# A helical minibinder at a tryptophan site

A tryptophan on a β-strand, flanked by a phenylalanine and a loop tyrosine, gives this site its aromatic character. The target is a transcobalamin-like C-terminal domain-containing protein from Burkholderia, and its partner is a 66-residue minibinder. All structures and changes in binding described here are predictions, not measurements.

Target: MTFRHPDQNPAVSTNNTKEGRVSHIDHQYGDLVMTNSVANQFVDWGSEFHNPPWQANDGIAIAPGVTTVFDLLTADGVSPALSPQSQGSGASLFVTALGGVEANQGGNGYWWVYFVNGQMPDVSCAVYTLQPGDSVAWDYKHYSSGLKQAVHPPLV

Starting binder: SREEILRIIKAREFHNLLREIKRENPELLDDEEALAKIFDSRFEQLEEYFKENPGADFDDFLDYIQ

A model of the two together, with the target as the first chain:
């Protein structure tokens, strides 16, 4: 029984942008493709570090097996923009900031970690390729806390 | 600046050590006391090393702890 964010709703975008008409058009060619070519993303800063304290963007269009977890951070369905900062590349890439909240900001011991479908992968977000229906969570967590995905309330 | 360099180096070491934990002892990811001990110790080593070696870089630190 931990905190939830009762009165702070994340910004959610379903705007059609560069390939944004895909979500509408693809149901014409098969419902399975429509329902399987999206991923969901949740970012949790906690109420101490960001307002709103979390952001959910569901139904983000992906290219299965090509779009990475890192790519998803700047996908057209992400609003407000997360403006990710990172260090390294490929298998060595890690995220150092989301939404202006920096890793170890002021020496606070909090770091950005990610989960896919509730499990923490053992690879960089830049090499984890997404499959349809994947749910990605980004948590800003203190290194001495349990490193499981934070429990979030359902979107309202 | 030196503080920005140290912040990046700590982030790099955090992710390196976390990957090692996930690979070798994933059960520790739920063990708060173990996580605190492991990371507190490594960050203390890192801070002491760079206090004594202000011109060093991350590769120098990796050599030092190996």
């Amino acid at each position: 029984m931990t905190f939830r964010h009762p009165d702070q709703n994340p910004a959610v975008s379903t705007n059609n942008t560069k390939e944004g008409r895909v979500s509408h058009i693809d149901h014409q060619y098969g419902d399975l493709v429509m329902t399987n070519s999206v991923a969901n993303q949740f970012v949790d800063w906690g109420s101490e570090f960001h307002n709103p304290p979390w952001q959910a963007n569901d139904g983000i269009a992906i290219a299965p097996g090509v779009t990475t977890v890192f790519d998803l951070l700047t996908a057209d369905g992400v609003s407000p923009a997360l403006s990710p900062q990172s260090q390294g590349s490929g298998a060595s890439l890690f995220v150092t900031a989301l939404g202006g909240v920096e890793a170890n900001q002021g020496g606070n011991g909090y770091w950005w970690v990610y989960f896919v479908n509730g499990q923490m992968p053992d690879v960089s977000c830049a090499v984890y390729t997404l499959q349809p229906g994947d749910s990605v969570a980004w948590d800003y967590k203190h290194y001495s806390s349990g490193l499981k995905q934070a429990v979030h309330p359902p979107l309202v | 600046s030196r503080e920005e360099i140290l912040r990046i180096i700590k982030a790099r070491e955090f992710h390196n050590l976390l990957r090692e934990i996930k690979r070798e002892n994933p059960e520790l990811l739920d063990d708060e006391e173990a996580l605190a001990k492991i990371f507190d110790s490594r960050f203390e080593q890192l801070e002491e090393y760079f206090k004594e070696n202000p011109g060093a870089d991350f590769d120098d630190f990796l050599d030092y702890i190996q």

The binder's first helix lies across target Phe94 and Trp111, while its second and third meet the loop from Tyr143 to Lys148. Residues cited with numbers above 66 are the target's, and the rest are the binder's. Each variant is made from the template, the best design so far.

## 1. A11W, F14K and F39V

Ala11 rests against Phe94 and Trp111, Phe14 against Trp111, Val113 and Tyr143, and Phe39 against Tyr143. Following these swaps, predicted binding is greatly reduced. No reliable pose emerges; lost aromatic packing and crowding at position 11 may both contribute.

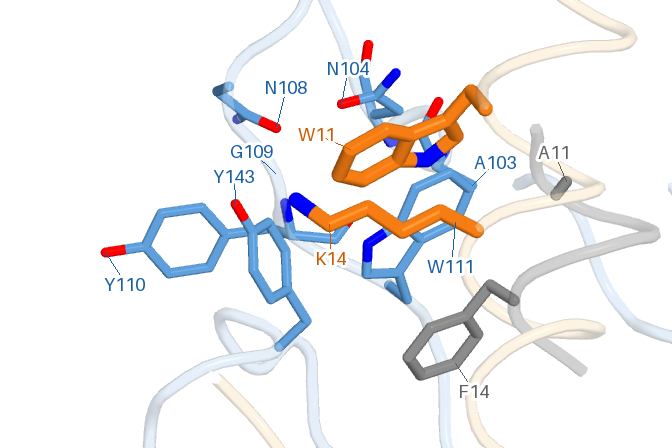
A11W and F14K laid onto the template's pose, with old side chains gray, new ones orange and target residues, including Trp111 and Tyr143, blue. In every panel, a dashed line is a polar contact in that particular model; the text goes by what most predictions agree on, which may be fewer bonds.

## 2. D40L

Asp40, in helix 3, packs against Tyr143 and hydrogen-bonds to it. In the D40L variant, the modelled association is weaker than in the template. Leucine only grazes the tyrosine, so the missing hydrogen bond is a likely cause, though Arg19 also loses its bond to the Ala91 backbone.

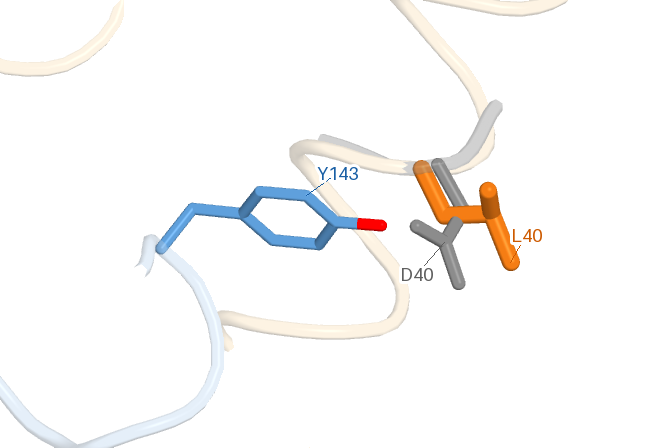
D40L beside target Tyr143.

## 3. R7N

Arg7, in helix 1, merely brushes Glu102, Ala103 and Asn104. Per the model, R7N probably enhances recognition of the target, and the variant becomes the template. Asn7 hydrogen-bonds to Asn104, suggesting that a compact amide suits this loop better than a long, charged chain. Arg19 also gains contact with Asp122.

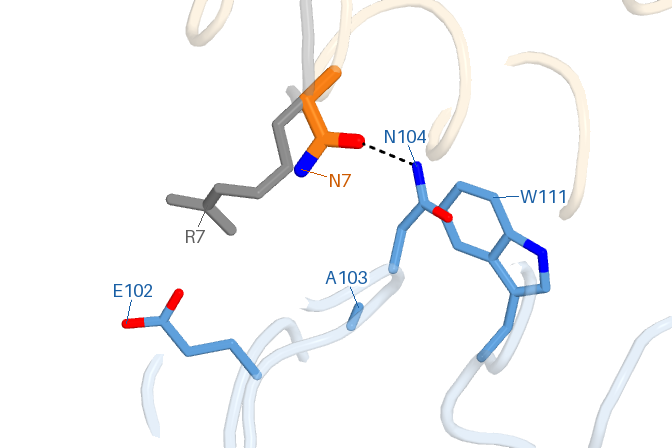
R7N with target Glu102, Ala103, Asn104 and Trp111.

## 4. R23I

Arg23, late in helix 1, scarcely reaches Asp122. Following R23I, predicted binding is essentially unaltered, and the template stands. Isoleucine settles against Asp122 while Arg19 leaves it, perhaps an even trade.

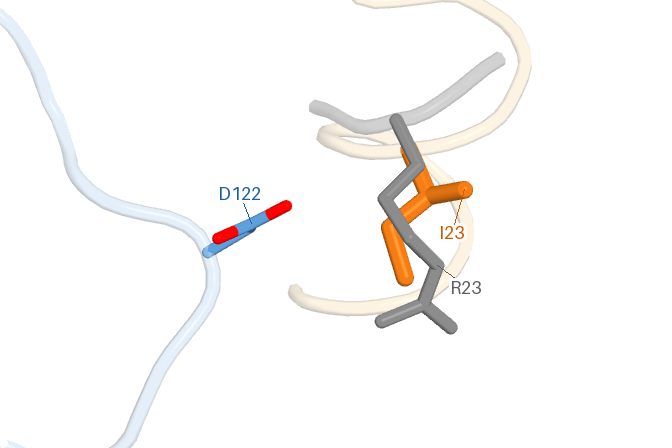
R23I beside target Asp122.

## 5. N7H, R12Y and H15L

Asn7 bonds to Asn104, while Arg12 and His15 lean on Phe94. In this variant, the computed association is far weaker than in the template. No dependable pose is found, and the loss cannot be assigned to any one swap.

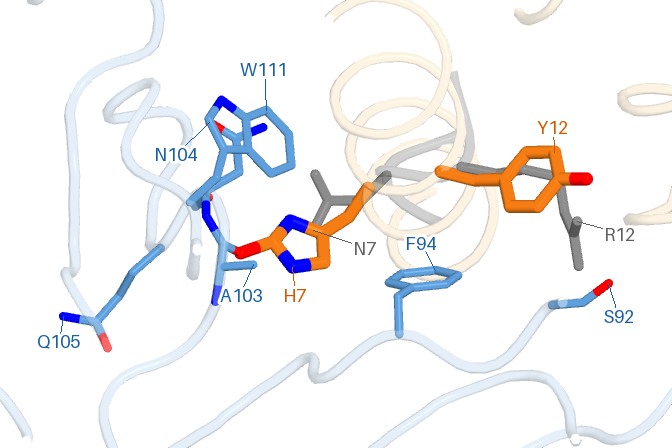
N7H and R12Y near target Phe94, Asn104 and Trp111.

## 6. E32N

Glu32, in helix 3, lies against Ser145. Per the model, E32N probably leaves recognition intact, and it is not kept. Asparagine only skims the loop and Leu29 loses its hold on Leu147, but a new bond from Arg19 to the Leu93 backbone may compensate.

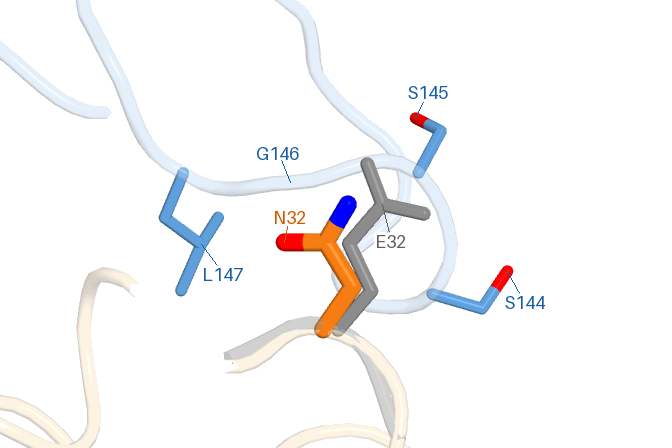
E32N along target Ser144 to Leu147, with the old binder laid onto the new pose.

## 7. A11Y

The methyl group of Ala11, in helix 1, meets Phe94 and Trp111. Following A11Y, predicted binding is sharply reduced. The binder cannot be placed with confidence, plausibly because a tyrosine ring is too large to fit beside those aromatics.

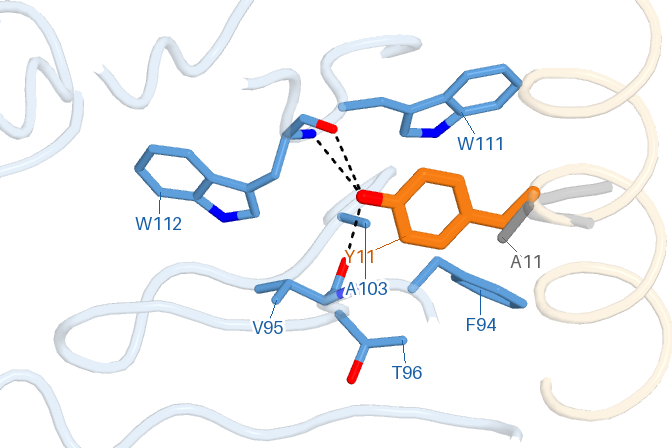
A11Y among target Phe94, Thr96, Ala103 and Trp111.

## 8. D40M

Asp40 holds Tyr143 through packing and a hydrogen bond. In the D40M variant, modelled binding is weaker than in the template. Methionine hardly meets Tyr143, and Phe14 loses contact with that ring too. As with leucine, a nonpolar chain seems a poor substitute for a hydrogen-bond acceptor.

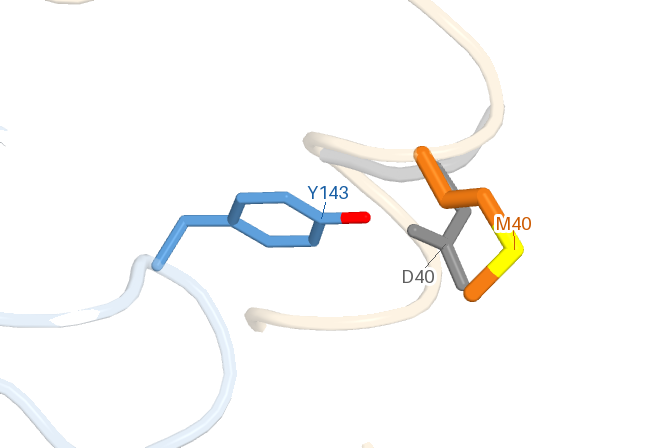
D40M beside target Tyr143.

## 9. A11Y, L18I and L29I

Ala11 touches Phe94 and Trp111, and Leu18 touches Met120. Leu29, in helix 2, holds Leu147 by packing and a backbone-to-backbone hydrogen bond. Per the model, these swaps probably impair recognition severely. No trustworthy pose results, but A11Y does that alone, so little is learned about the isoleucines.

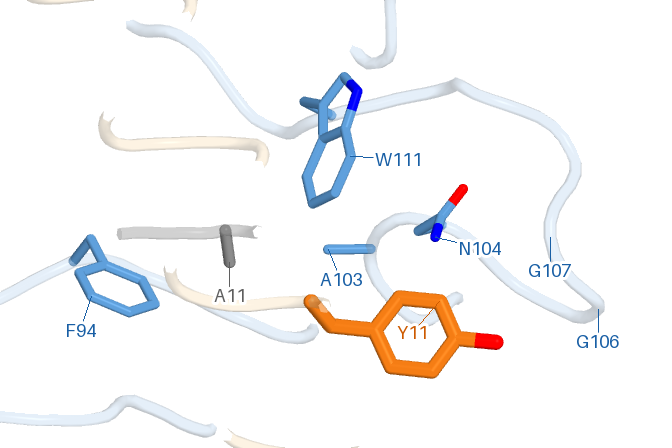
A11Y laid onto the template's pose, near target Phe94, Asn104 and Trp111.

## 10. N7L

Asn7 hydrogen-bonds to Asn104. Following N7L, predicted binding is reduced. Leucine, similar in size, still packs against Asn104, which suggests that the hydrogen bond is worth more than contact alone.

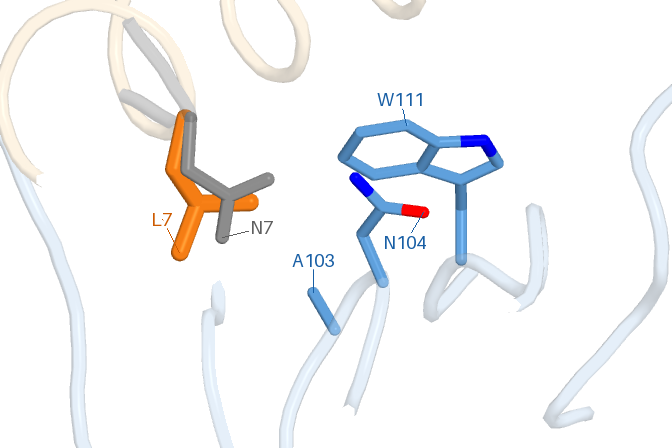
N7L with target Ala103, Asn104 and Trp111.

## 11. A36L

Ala36, in helix 3, lightly touches Tyr143 and Ser144. In the A36L variant, computed binding is about as strong as in the template, which is retained. Leucine packs against Ser144, but a small polar partner presumably offers little hydrophobic reward.

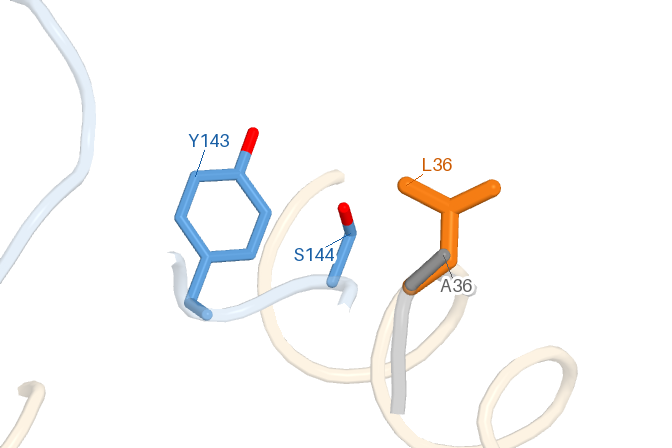
A36L with target Tyr143 and Ser144.

## 12. K10L

In the current template, Lys10 of helix 1 only grazes Asn104 and Trp111. Per the model, K10L probably enhances recognition, and it is carried forward. Leucine lies against Trp111, where it may cover the indole without the cost of partly burying a charge.

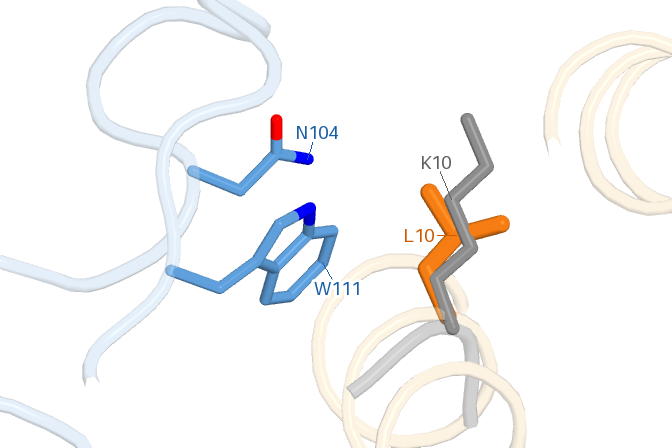
K10L with target Asn104 and Trp111.

## 13. A11I

Ala11 sits against Phe94 and Trp111. Following A11I, predicted binding is greatly reduced. Isoleucine keeps both partners and adds Ala103, so the contacts do not explain the loss. Its β-branched shape may fit poorly here.

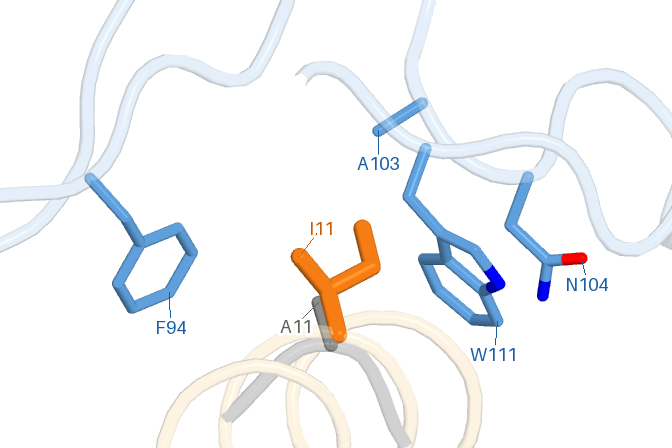
A11I near target Phe94, Ala103 and Trp111, with the old binder laid onto the new pose.

## 14. L62M

Leu62, in helix 4, has no lasting contact with the target. In the L62M variant, modelled binding roughly matches the template's, and the swap is dropped. Methionine likewise stays off the interface. Leu10 loses its packing against Trp111 at no evident cost, so that contact may not fully explain K10L.

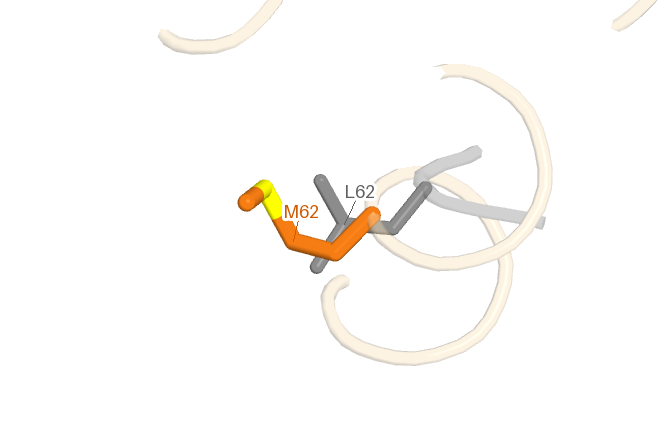
L62M, with no target residue near enough to draw.

## 15. N7Q, A36K and E44S

Asn7 now only brushes Asn104. In helix 3, Ala36 skims Tyr143 and Ser144, and Glu44 has no regular target partner. Per the model, these swaps probably enhance recognition, and all three enter the template. Gln7 hydrogen-bonds to Asn104, Lys36 rests on Ser144 and Ser44 stays clear, while Leu10 slips from Trp111. Glutamine's longer reach may help, but its share is not isolated.

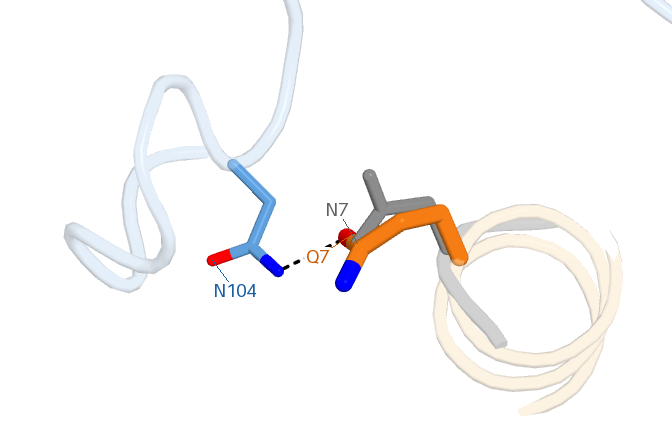
N7Q beside target Asn104.

## 16. A11H, H15I and R19Y

Ala11 meets Phe94 and Trp111, and His15 meets Phe94. Arg19 bonds to the backbones of Ala91 and Leu93 and touches Asp122 and Ser124. Following these swaps, predicted binding is essentially unaltered, and none is kept.

His11 retains alanine's partners and adds Thr96, while Ile15 stays on Phe94. Tyr19 packs against Asp122 and Val123, bonding to the latter's backbone, and Arg23 forms a salt bridge with Asp122. Position 11 can apparently hold more than a methyl group, though gains elsewhere could mask a cost.

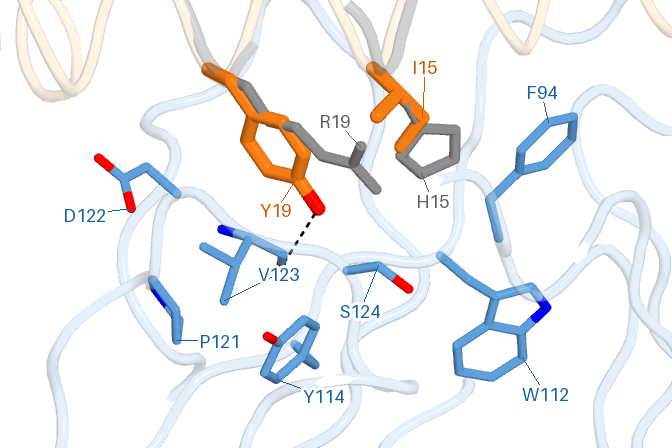
R19Y and H15I near target Phe94, Asp122, Val123 and Ser124.

## 17. A11I

Ala11 still contacts Phe94 and Trp111 in the updated template. In the A11I variant, the computed association is far weaker. Isoleucine again adds Ala103 to those partners, and the repeated loss supports a mismatch of shape that the contacts do not reveal.

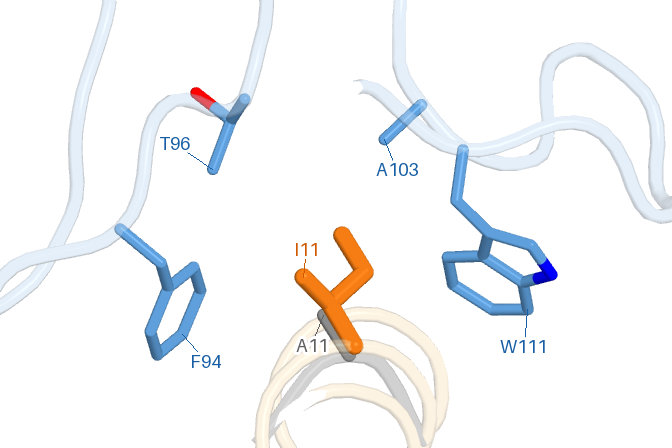
A11I with target Phe94, Thr96, Ala103 and Trp111.

## 18. A11N

Ala11 offers Phe94 and Trp111 only nonpolar contact. Per the model, A11N probably enhances recognition, and it is adopted. Asparagine stays against Phe94 and hydrogen-bonds to Gln87 and Trp111. The Ile8 backbone also bonds to Gln87 and Gln7 packs against Asn104, although Arg12 leaves Phe94 and Arg19 leaves Asp122. A small, flat amide seems to satisfy polar groups here without crowding the rings.

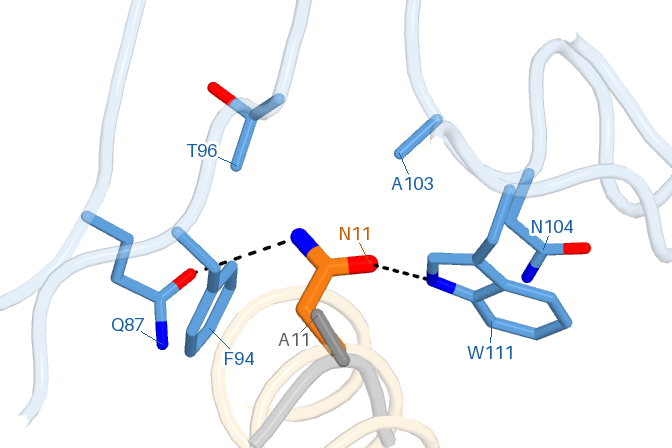
A11N among target Gln87, Phe94, Asn104 and Trp111.

## What the target wants

The best design carries R7Q, K10L, A11N, A36K and E44S. It is predicted to bind far better than the starting binder, with a confidently modelled interface.

Final binder: SREEILQIILNREFHNLLREIKRENPELLDDEEALKKIFDSRFSQLEEYFKENPGADFDDFLDYIQ

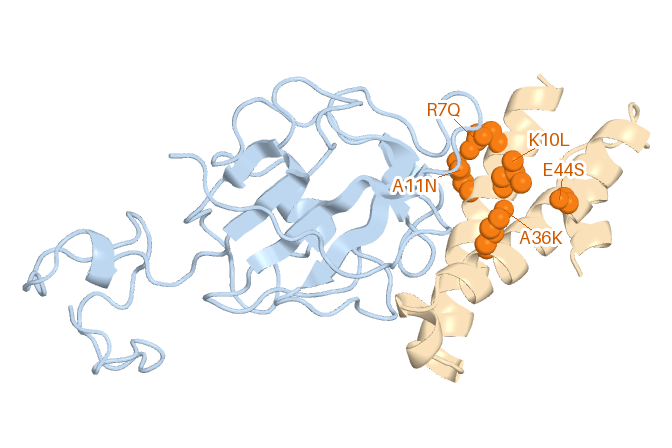
The final complex, with the target pale blue, the binder pale orange and side chains that differ from the start as orange spheres.

The modelled interface rests on binder Phe14, Phe39 and Phe43, which together cover target Trp111 and Tyr143. Around them, His15 meets Phe94, Leu18 and Lys22 meet Met120, Leu29 and Leu35 hold Leu147, and Asp30 pairs with Lys148. None of these binder residues is swapped alone, so their value is inferred from the structure.

Beside this core, the predictions favor well-placed polar groups: an amide at position 7 for Asn104, asparagine at 11 for Gln87 and Trp111, and aspartate at 40 for Tyr143. They prefer leucine to lysine at 10 and are indifferent to the single swaps tried at 23, 32, 36 and 62. They argue against trading the hydrogen bonds at 7 and 40 for nonpolar side chains and, most strongly, against tyrosine or isoleucine at 11.